Mutating an antibody Fv against an Emticicia NUDIX hydrolase

The target, a NUDIX hydrolase from Emticicia or possibly one domain of it: MPIKTQEAALKFYGHQIRVRVCGICIENEQILLVCHKGIVNDNDVWLPPGGGVEDGEQLPNALAREFLEETGLEIRVGRFLFVSEFIHYPLHGVELYFEVKVVSGALRTGHDPEADHHLQVIKEVKWVPVKNREYVSEELYRKINNQDV

The starting antibody Fv: VH: QVQLVQSGAEVKKPGASVKVSCKASGYTFTRYYIHWVRQAPGQGLEWMGTISPKKGETNYAQKFQGRVSMTRDTSTSTVYMELSSLRYEDTAVYYCARGGADSGHLALELGMLILDYWGQGTLVTVSS VL: QSVLTQPASVSGSPGQSITISCTGTSSDVRILETASWYQQHPGKAPKLMIYEVNKRPSGVSSRFSGSKSGNTASLTISGLQAEDEADYYCFSVPRLYTFVFGGGTKLTVL

Co-folded model of the target and the binder:
């Protein structure tokens, strides 16, 4: 089959390199995490908020957008921390981690009468101690704390 | 825990449309793709398409382009699949299934490669 | 017409091992790197048995195993039991947002 354009070639070969951004938000030795169901069982998986970067979108803007959507919080994006790469055909992704700080909003558990059904995602968002291995993987903890200057 | 509950069986005439619903519970609806897969009597599984409930974006199998429409209602955690211009060959059981995370975390994208939770199926019969 | 080809049927006796093959029609062997397998009993929805070629979900018996060699993925069931009688589908994602089932294999336990 002919390859038409760079974008069409990436789709034709069944993968794109996807860029995602994630926010490490730590306050009072607690990290903000979002709950996800596990891939192949019912175990919850807790991960930093974040999402995909859209075409033409600057990284801090993508992170702020995704963070607001997942947590209801407005943030300021700080310094870059580390990169994580995932390659598992046909998936190829690069995930960039930034420090973030909450600017406004509050995480609410069932008490916001103005929250709509889309904001029900907030109920699966928690502040957890950074040392709590039930929520924070050993790998994530090392990367957050072992970042070179 | 995770459940996908589909609407009941339907009988339709050729040329009509059918709309099947799939209500999700037990997880964050907007974080995971929902796929539709059908199975004609005595036949194998056939992937029809997927929808991102977060963005409403869809990807359809080429065979169904122009006849299938997938939508969602985030307020009820429900996905809909509508198949138009029905033919006798569209008689099948239609399944919804949960796929990979539509999130910012690469570890969850492995679910894109599998269908881990399935609805009970909806029989659609096309007959005169 | 399927990208993935499976035998229409296989059979075995209780206690035996059987293998179900899934062969890609493309020379690009990467389409099987994420192969998964689904079991379907009559009148029921499919159930995920193997993912990422050789990994088992929680709650799936270790009698089920998967492998890949070249352009062929395989599902092996050891210690065959009557309840293993079902249809088995291989599944892959040859391109992003392109999902393909094999034609299915009916396993009969004699």
């Amino acid at each position: 089959m002919p390859i038409k354009t760079q974008e069409a070639a990436l789709k034709f070969y069944g993968h794109q390199i996807r860029v995602r951004v994630c926010g490490i938000c730590i306050e009072n030795e607690q990290i903000l995490l979002v709950c996800h169901k596990g891939i192949v069982n019912d175990n919850d998986v807790w991960l930093p908020p974040g999402g995909g970067v859209e075409d033409g979108e600057q990284l801090p803007n993508a992170l702020a957008r995704e963070f607001l959507e997942e947590t209801g919080l407005e943030i300021r994006v700080g310094r870059f921390l580390f990169v994580s790469e995932f390659i598992h055909y046909p998936l190829h992704g690069v995930e960039l981690y930034f420090e973030v700080k909450v600017v406004s909003g509050a995480l609410r558990t069932g008490h916001d009468p103005e929250a709509d059904h889309h904001l029900q995602v907030i109920k699966e968002v928690k502040w957890v101690p950074v040392k709590n291995r039930e929520y924070v993987s050993e790998e994530l903890y090392r990367k957050i704390n072992n970042q070179d200057v | 825990q995770v459940q996908l509950v589909q609407s009941g069986a339907e009988v339709k005439k050729p040329g009509a449309s059918v709309k099947v619903s799939c209500k999700a519970s037990g997880y964050t609806f907007t974080r995971y793709y929902i796929h539709w897969v059908r199975q004609a009597p005595g036949q194998g599984l056939e992937w029809m398409g997927t929808i991102s409930p977060k963005k409403g974006e869809t990807n359809y199998a080429q065979k169904f382009q122009g006849r299938v429409s997938m939508t969602r209602d985030t307020s009820t955690s429900t996905v809909y699949m509508e198949l138009s211009s029905l033919r006798y060959e569209d008689t099948a059981v239609y399944y919804c299934a949960r796929g990979g995370a539509d999130s910012g975390h690469l570890a969850l994208e492995l679910g894109m490669l599998i269908l881990d939770y399935w609805g009970q199926g909806t029989l659609v019969t096309v007959s005169s | 017409q399927s990208v993935l080809t499976q035998p229409a049927s296989v059979s075995g006796s209780p206690g035996q091992s059987i293998t179900i093959s899934c062969t890609g029609t493309s020379s690009d062997v990467r389409i099987l790197e994420t192969a998964s397998w689904y079991q379907q009993h009559p009148g029921k929805a499919p159930k995920l048995m193997i993912y990422e070629v050789n990994k088992r979900p929680s709650g799936v018996s270790s009698r089920f195993s998967g492998s890949k060699s070249g352009n062929t993925a395989s599902l092996t069931i050891s210690g065959l039991q009557a309840e293993d009688e079902a249809d088995y589908y291989c599944f892959s994602v040859p391109r992003l947002y392109t999902f393909v089932f094999g034609g299915g294999t009916k396993l009969t336990v004699l």

The site centers on target strands carrying R18, R20, L47, F86, H88 and E95. Around them lie a loop with G38, I39 and V40, another with Y89 and P90, and a helix bearing E66 and E69. The antibody's long CDR-H3 makes most of the contacts.

Antibody residues carry HC for the heavy chain or LC for the light, numbered sequentially along each, and unprefixed residues are the target's. Every structure and binding change here is computed, with none measured. Each mutant is built on and compared with the current lead, initially the starting Fv.

1. HC L106, in CDR-H3, lies against F86, G93, V94 and E95, and its backbone hydrogen-bonds to E95. Would HC L106->P disrupt binding? No, predicted binding looks undisturbed, and the current lead stays. The pose shifts, proline touches only F86, and HC T28 leaves V121. Proline has no backbone NH to donate, which may account for the missing bond, but the contacts do not explain why these losses cost so little.

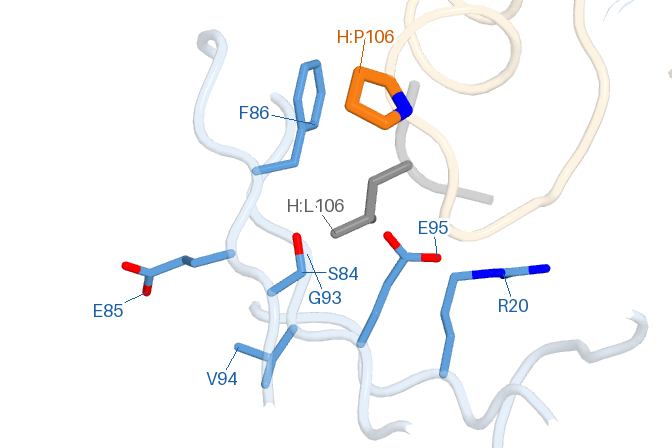
HC L106->P near F86, G93, V94 and E95, with the old side chain gray, the new one orange and target residues blue. The close-ups each come from a single predicted structure, whose polar contacts are dashed; only those that persist from model to model count as bonds in the text.

2. HC D116, late in CDR-H3, rests against I39. What does HC D116->H do to affinity? It raises predicted affinity, and this mutant becomes the current lead. Histidine lies against V40 and hydrogen-bonds to its backbone, although HC T28 loses V121. A largely neutral ring probably suits this hydrophobic stretch of loop better than a carboxylate, which is costly to shield from water.

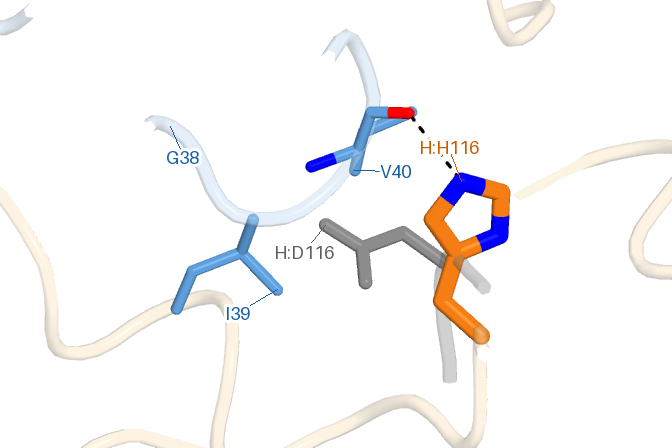
HC D116->H beside G38, I39 and V40.

3. In CDR-H3, HC H105 contacts H36, L47 and G50, while HC L110 contacts F86 and H88. What is the binding outcome of HC H105->Q/L110->E? The prediction is a reduction, so the current lead stands. No reliable pose emerges to show new contacts. Putting a charge against F86 could be costly, as could losing the histidine ring, but the two effects cannot be separated.

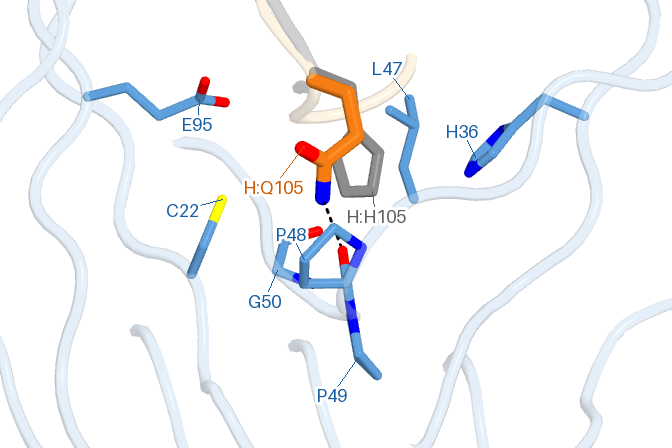
HC H105->Q with H36, L47, P48, G50 and E95.

4. HC L106 now contacts F86, G93 and E95, with its backbone bond to E95, and HC M112 in the same loop leans on R18. Would HC L106->F/M112->R weaken binding? Yes, binding is predicted to suffer, and the pair is dropped. The placement of the antibody is too uncertain to read. An arginine beside R18 might be repelled, though this mutant alone cannot assign blame.

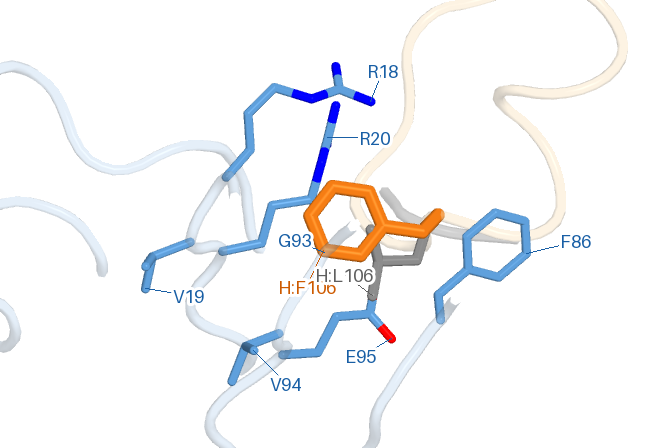
HC L106->F among R18, R20, F86, G93 and E95.

5. HC S103 in CDR-H3 just grazes G50 and G51, and LC S26 in CDR-L1 has no consistent target contact. How does affinity respond to HC S103->L/LC S26->A? Computed affinity falls, and the current lead remains. Again there is no trustworthy pose. Leucine may be too bulky so close to the target backbone, but an indirect effect of the alanine is also possible.

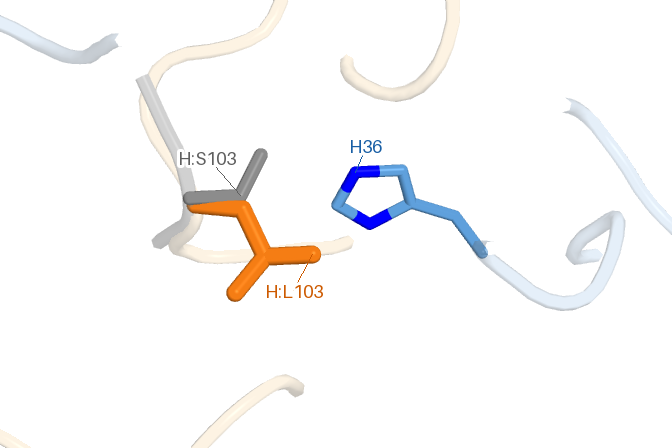
HC S103->L near H36.

6. HC L106 still sits against F86, G93 and E95. What comes of HC L106->F alone? There is no meaningful shift in predicted binding, and it is not kept. In an altered pose the ring also reaches R18, R20 and V94, but the backbone bond to E95 goes. HC A107 loses L47, HC E109 loses F86 and HC M112 loses R18, so gains and losses may cancel. This suggests that mutant 4 suffered from HC M112->R or from the combination.

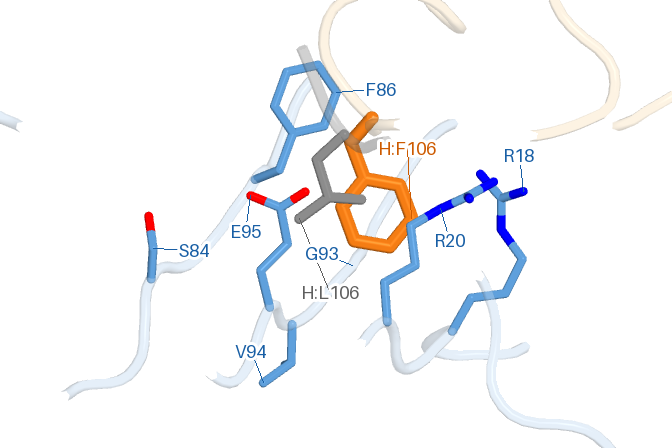
HC L106->F with R18, R20, F86, V94 and E95.

7. HC Y32, in CDR-H1, only brushes K37. Would HC Y32->F disrupt binding? No, modelled binding is about the same, and the current lead keeps its tyrosine. Phenylalanine settles against I39, while HC A107 loses L47 and HC E109 loses F86. The hydroxyl appears to contribute little in this design.

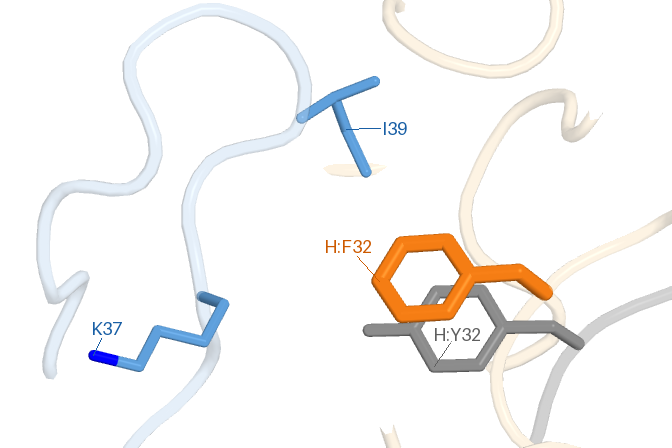
HC Y32->F beside K37 and I39.

8. HC G104, in CDR-H3, hydrogen-bonds to R20 through its backbone. What does HC G104->P do to affinity? It raises predicted affinity greatly, making this the current lead. The bond to R20 survives a change of pose. HC H105 gains contact with E95, HC L108 with G38 and HC E109 with L91, while HC I114 leaves I39. Proline restricts a backbone that glycine leaves flexible, so it may hold the loop in a shape that fits the site.

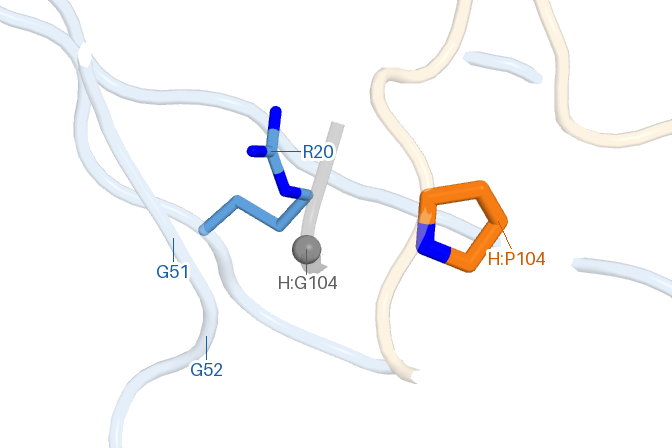
HC G104->P near R20, G51 and G52.

9. HC L106 now spans S84, E85, F86, G93, V94 and E95, whereas LC Y97 in CDR-L3 has no lasting contact. What is the binding outcome of HC L106->G/LC Y97->W? Predicted binding declines, and neither is kept. The pose moves, glycine makes only a backbone bond to E95, and tryptophan stays off the target. The bonds from HC P104 to R20 and HC H105 to E95 vanish, as does HC A107's contact with L47. Glycine may loosen the loop, but tryptophan could also disturb it.

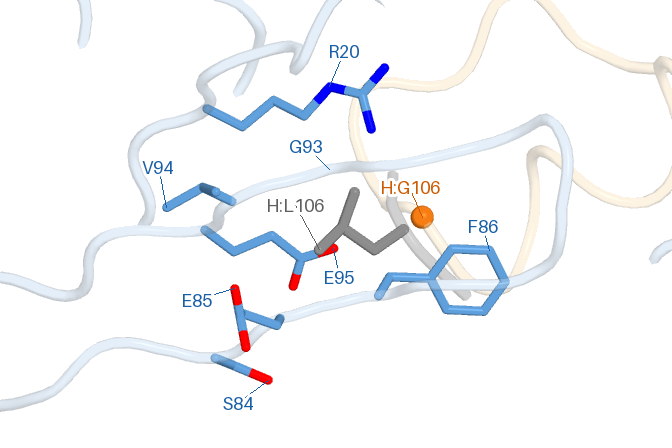
HC L106->G with R20, S84, F86 and E95.

10. With HC P104 in place and HC L106 covering that same patch, would HC L106->F disrupt binding? Yes, predicted binding drops sharply, and the leucine stays. The ring trades S84 and E85 for R18 and R20 as the pose shifts, and HC L108 loses G38 while HC I114 regains I39. This mutation was neutral in mutant 6. Plausibly, the stiffer loop has a better fit to lose and less freedom to accommodate a large ring.

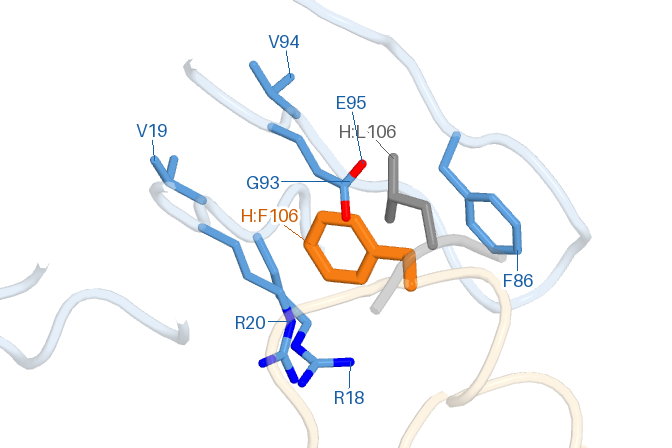
HC L106->F near R18, R20, F86, G93 and E95.

11. LC Y97 makes no persistent contact with the target. What does LC Y97->D do to affinity? It greatly reduces computed affinity and is discarded. Aspartate makes no steady contact either, yet the pose changes. HC P104 loses its bond to R20 and HC L106 loses S84 and E85, despite a new salt bridge from HC E109 to R20 and a bond from HC H116 to the I39 backbone. The effect seems indirect, perhaps because tyrosine helps support CDR-H3.

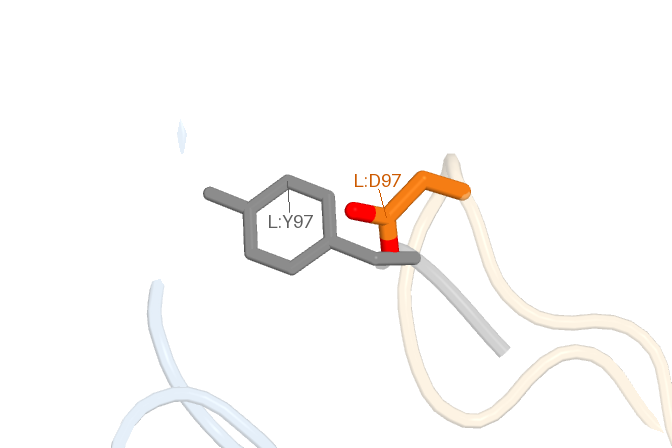
LC Y97->D, with the old antibody laid onto the new pose and no target residue close enough to draw.

12. HC Y33, in CDR-H1, likewise has no regular target contact. What is the outcome of HC Y33->I? A large reduction in binding is predicted, and the current lead holds. Isoleucine also stays off the target, but the pose shifts. HC Y32 gains I39 and HC E109 forms a salt bridge with R20, while HC P104 loses R20 and HC L106 loses S84 and E85. The losses echo mutant 11, suggesting that this tyrosine also helps position CDR-H3.

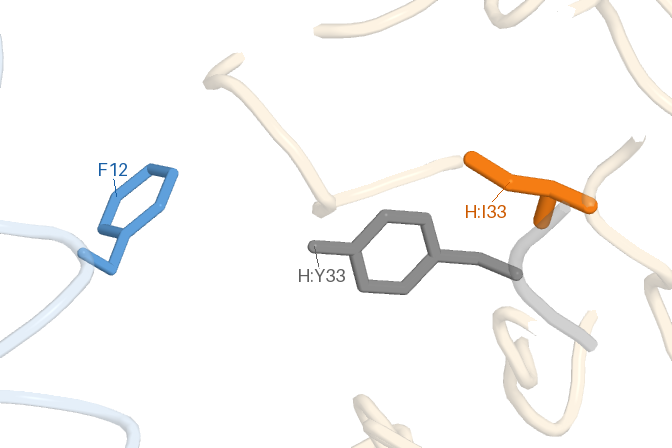
HC Y33->I near F12.

13. HC L106 covers S84 to F86 and G93 to E95, and HC G111, further along CDR-H3, grazes I39. Would HC L106->T/G111->S disrupt binding? No, it enhances predicted binding and becomes the current lead. Threonine gives up G93 and V94 but keeps the rest, hydrogen-bonding to E95 through both backbone and side chain. Serine still only grazes I39. In the new pose, HC T28 bonds to E124, and HC R31 and HC R98 to the backbones of C35 and K37, respectively. HC L108 loses G38, HC E109 loses L91 and HC L113 loses P90. A compact hydroxyl-bearing residue plausibly suits E95, but neither mutation is tested alone.

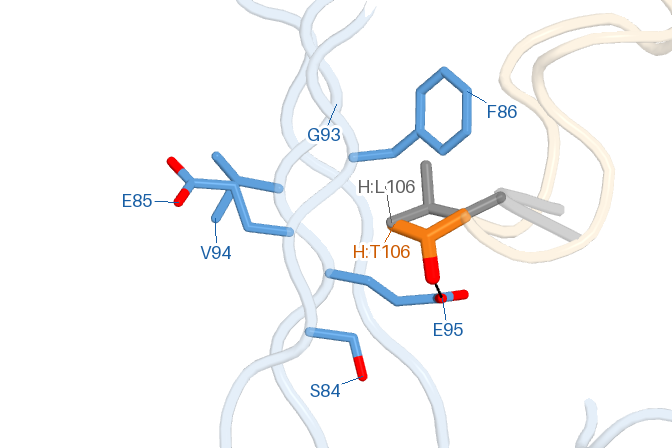
HC L106->T with S84, E85, F86 and E95.

14. HC S103 now bonds to R20 through its backbone, and LC R30 in CDR-L1 lies against Y89. What does HC S103->T/LC R30->Y do to affinity? It lowers predicted affinity, so both are left behind. Threonine keeps the bond and presses against R20 and G52, and tyrosine still contacts Y89. However, LC T34 loses H88 and LC V93 loses P90. The light chain may be nudged away, though either mutation could be responsible.

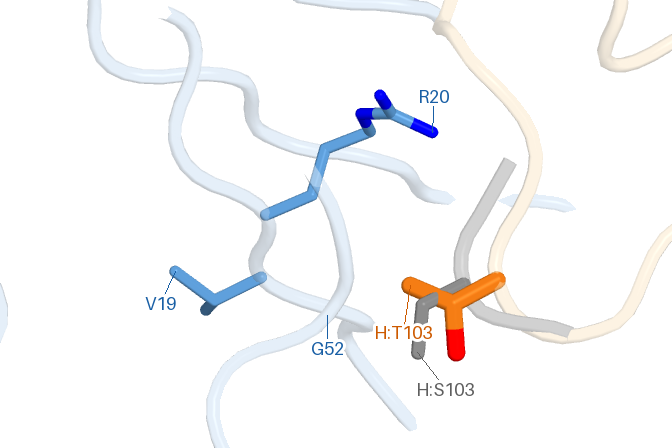
HC S103->T beside V19, R20 and G52.

The best design overall is mutant 13, which carries HC G104->P/L106->T/G111->S/D116->H. It is predicted to bind far better than the starting Fv, with moderate confidence in the modelled interface.

Its sequence: VH: QVQLVQSGAEVKKPGASVKVSCKASGYTFTRYYIHWVRQAPGQGLEWMGTISPKKGETNYAQKFQGRVSMTRDTSTSTVYMELSSLRYEDTAVYYCARGGADSPHTALELSMLILHYWGQGTLVTVSS VL: QSVLTQPASVSGSPGQSITISCTGTSSDVRILETASWYQQHPGKAPKLMIYEVNKRPSGVSSRFSGSKSGNTASLTISGLQAEDEADYYCFSVPRLYTFVFGGGTKLTVL

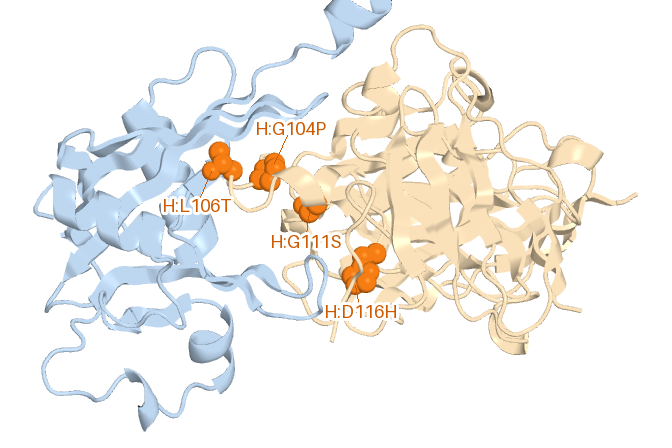
The final complex, with the target pale blue, the antibody pale orange and side chains that differ from the start as orange spheres.

The predictions favor a well-supported CDR-H3 set against the target's strands. Proline at HC 104 gives the largest gain, and histidine at HC 116 suits V40 better than aspartate suits that loop. At HC 106, compact threonine offers hydrogen bonds to E95 and is favored together with HC S111.

The final model also relies on hydrophobic side chains: HC L108 at I39, V45 and L47, HC L110 at F86 and H88, and HC M112 and HC L113 at L91. HC H105 engages R20 and L47. Opposite charges pair HC E109 with R18, HC K54 with E66 and E69, and HC R31 with E70, while the light chain covers V40, Y89 and P90. Most of these contacts are not tested individually.

The predictions argue against phenylalanine at HC 106 once HC P104 is present, and for keeping the tyrosines at HC 33 and LC 97 even though neither steadily touches the target. New charges at HC 110 or HC 112 and extra bulk at HC 103 also look unfavorable, though that evidence comes only from double mutants.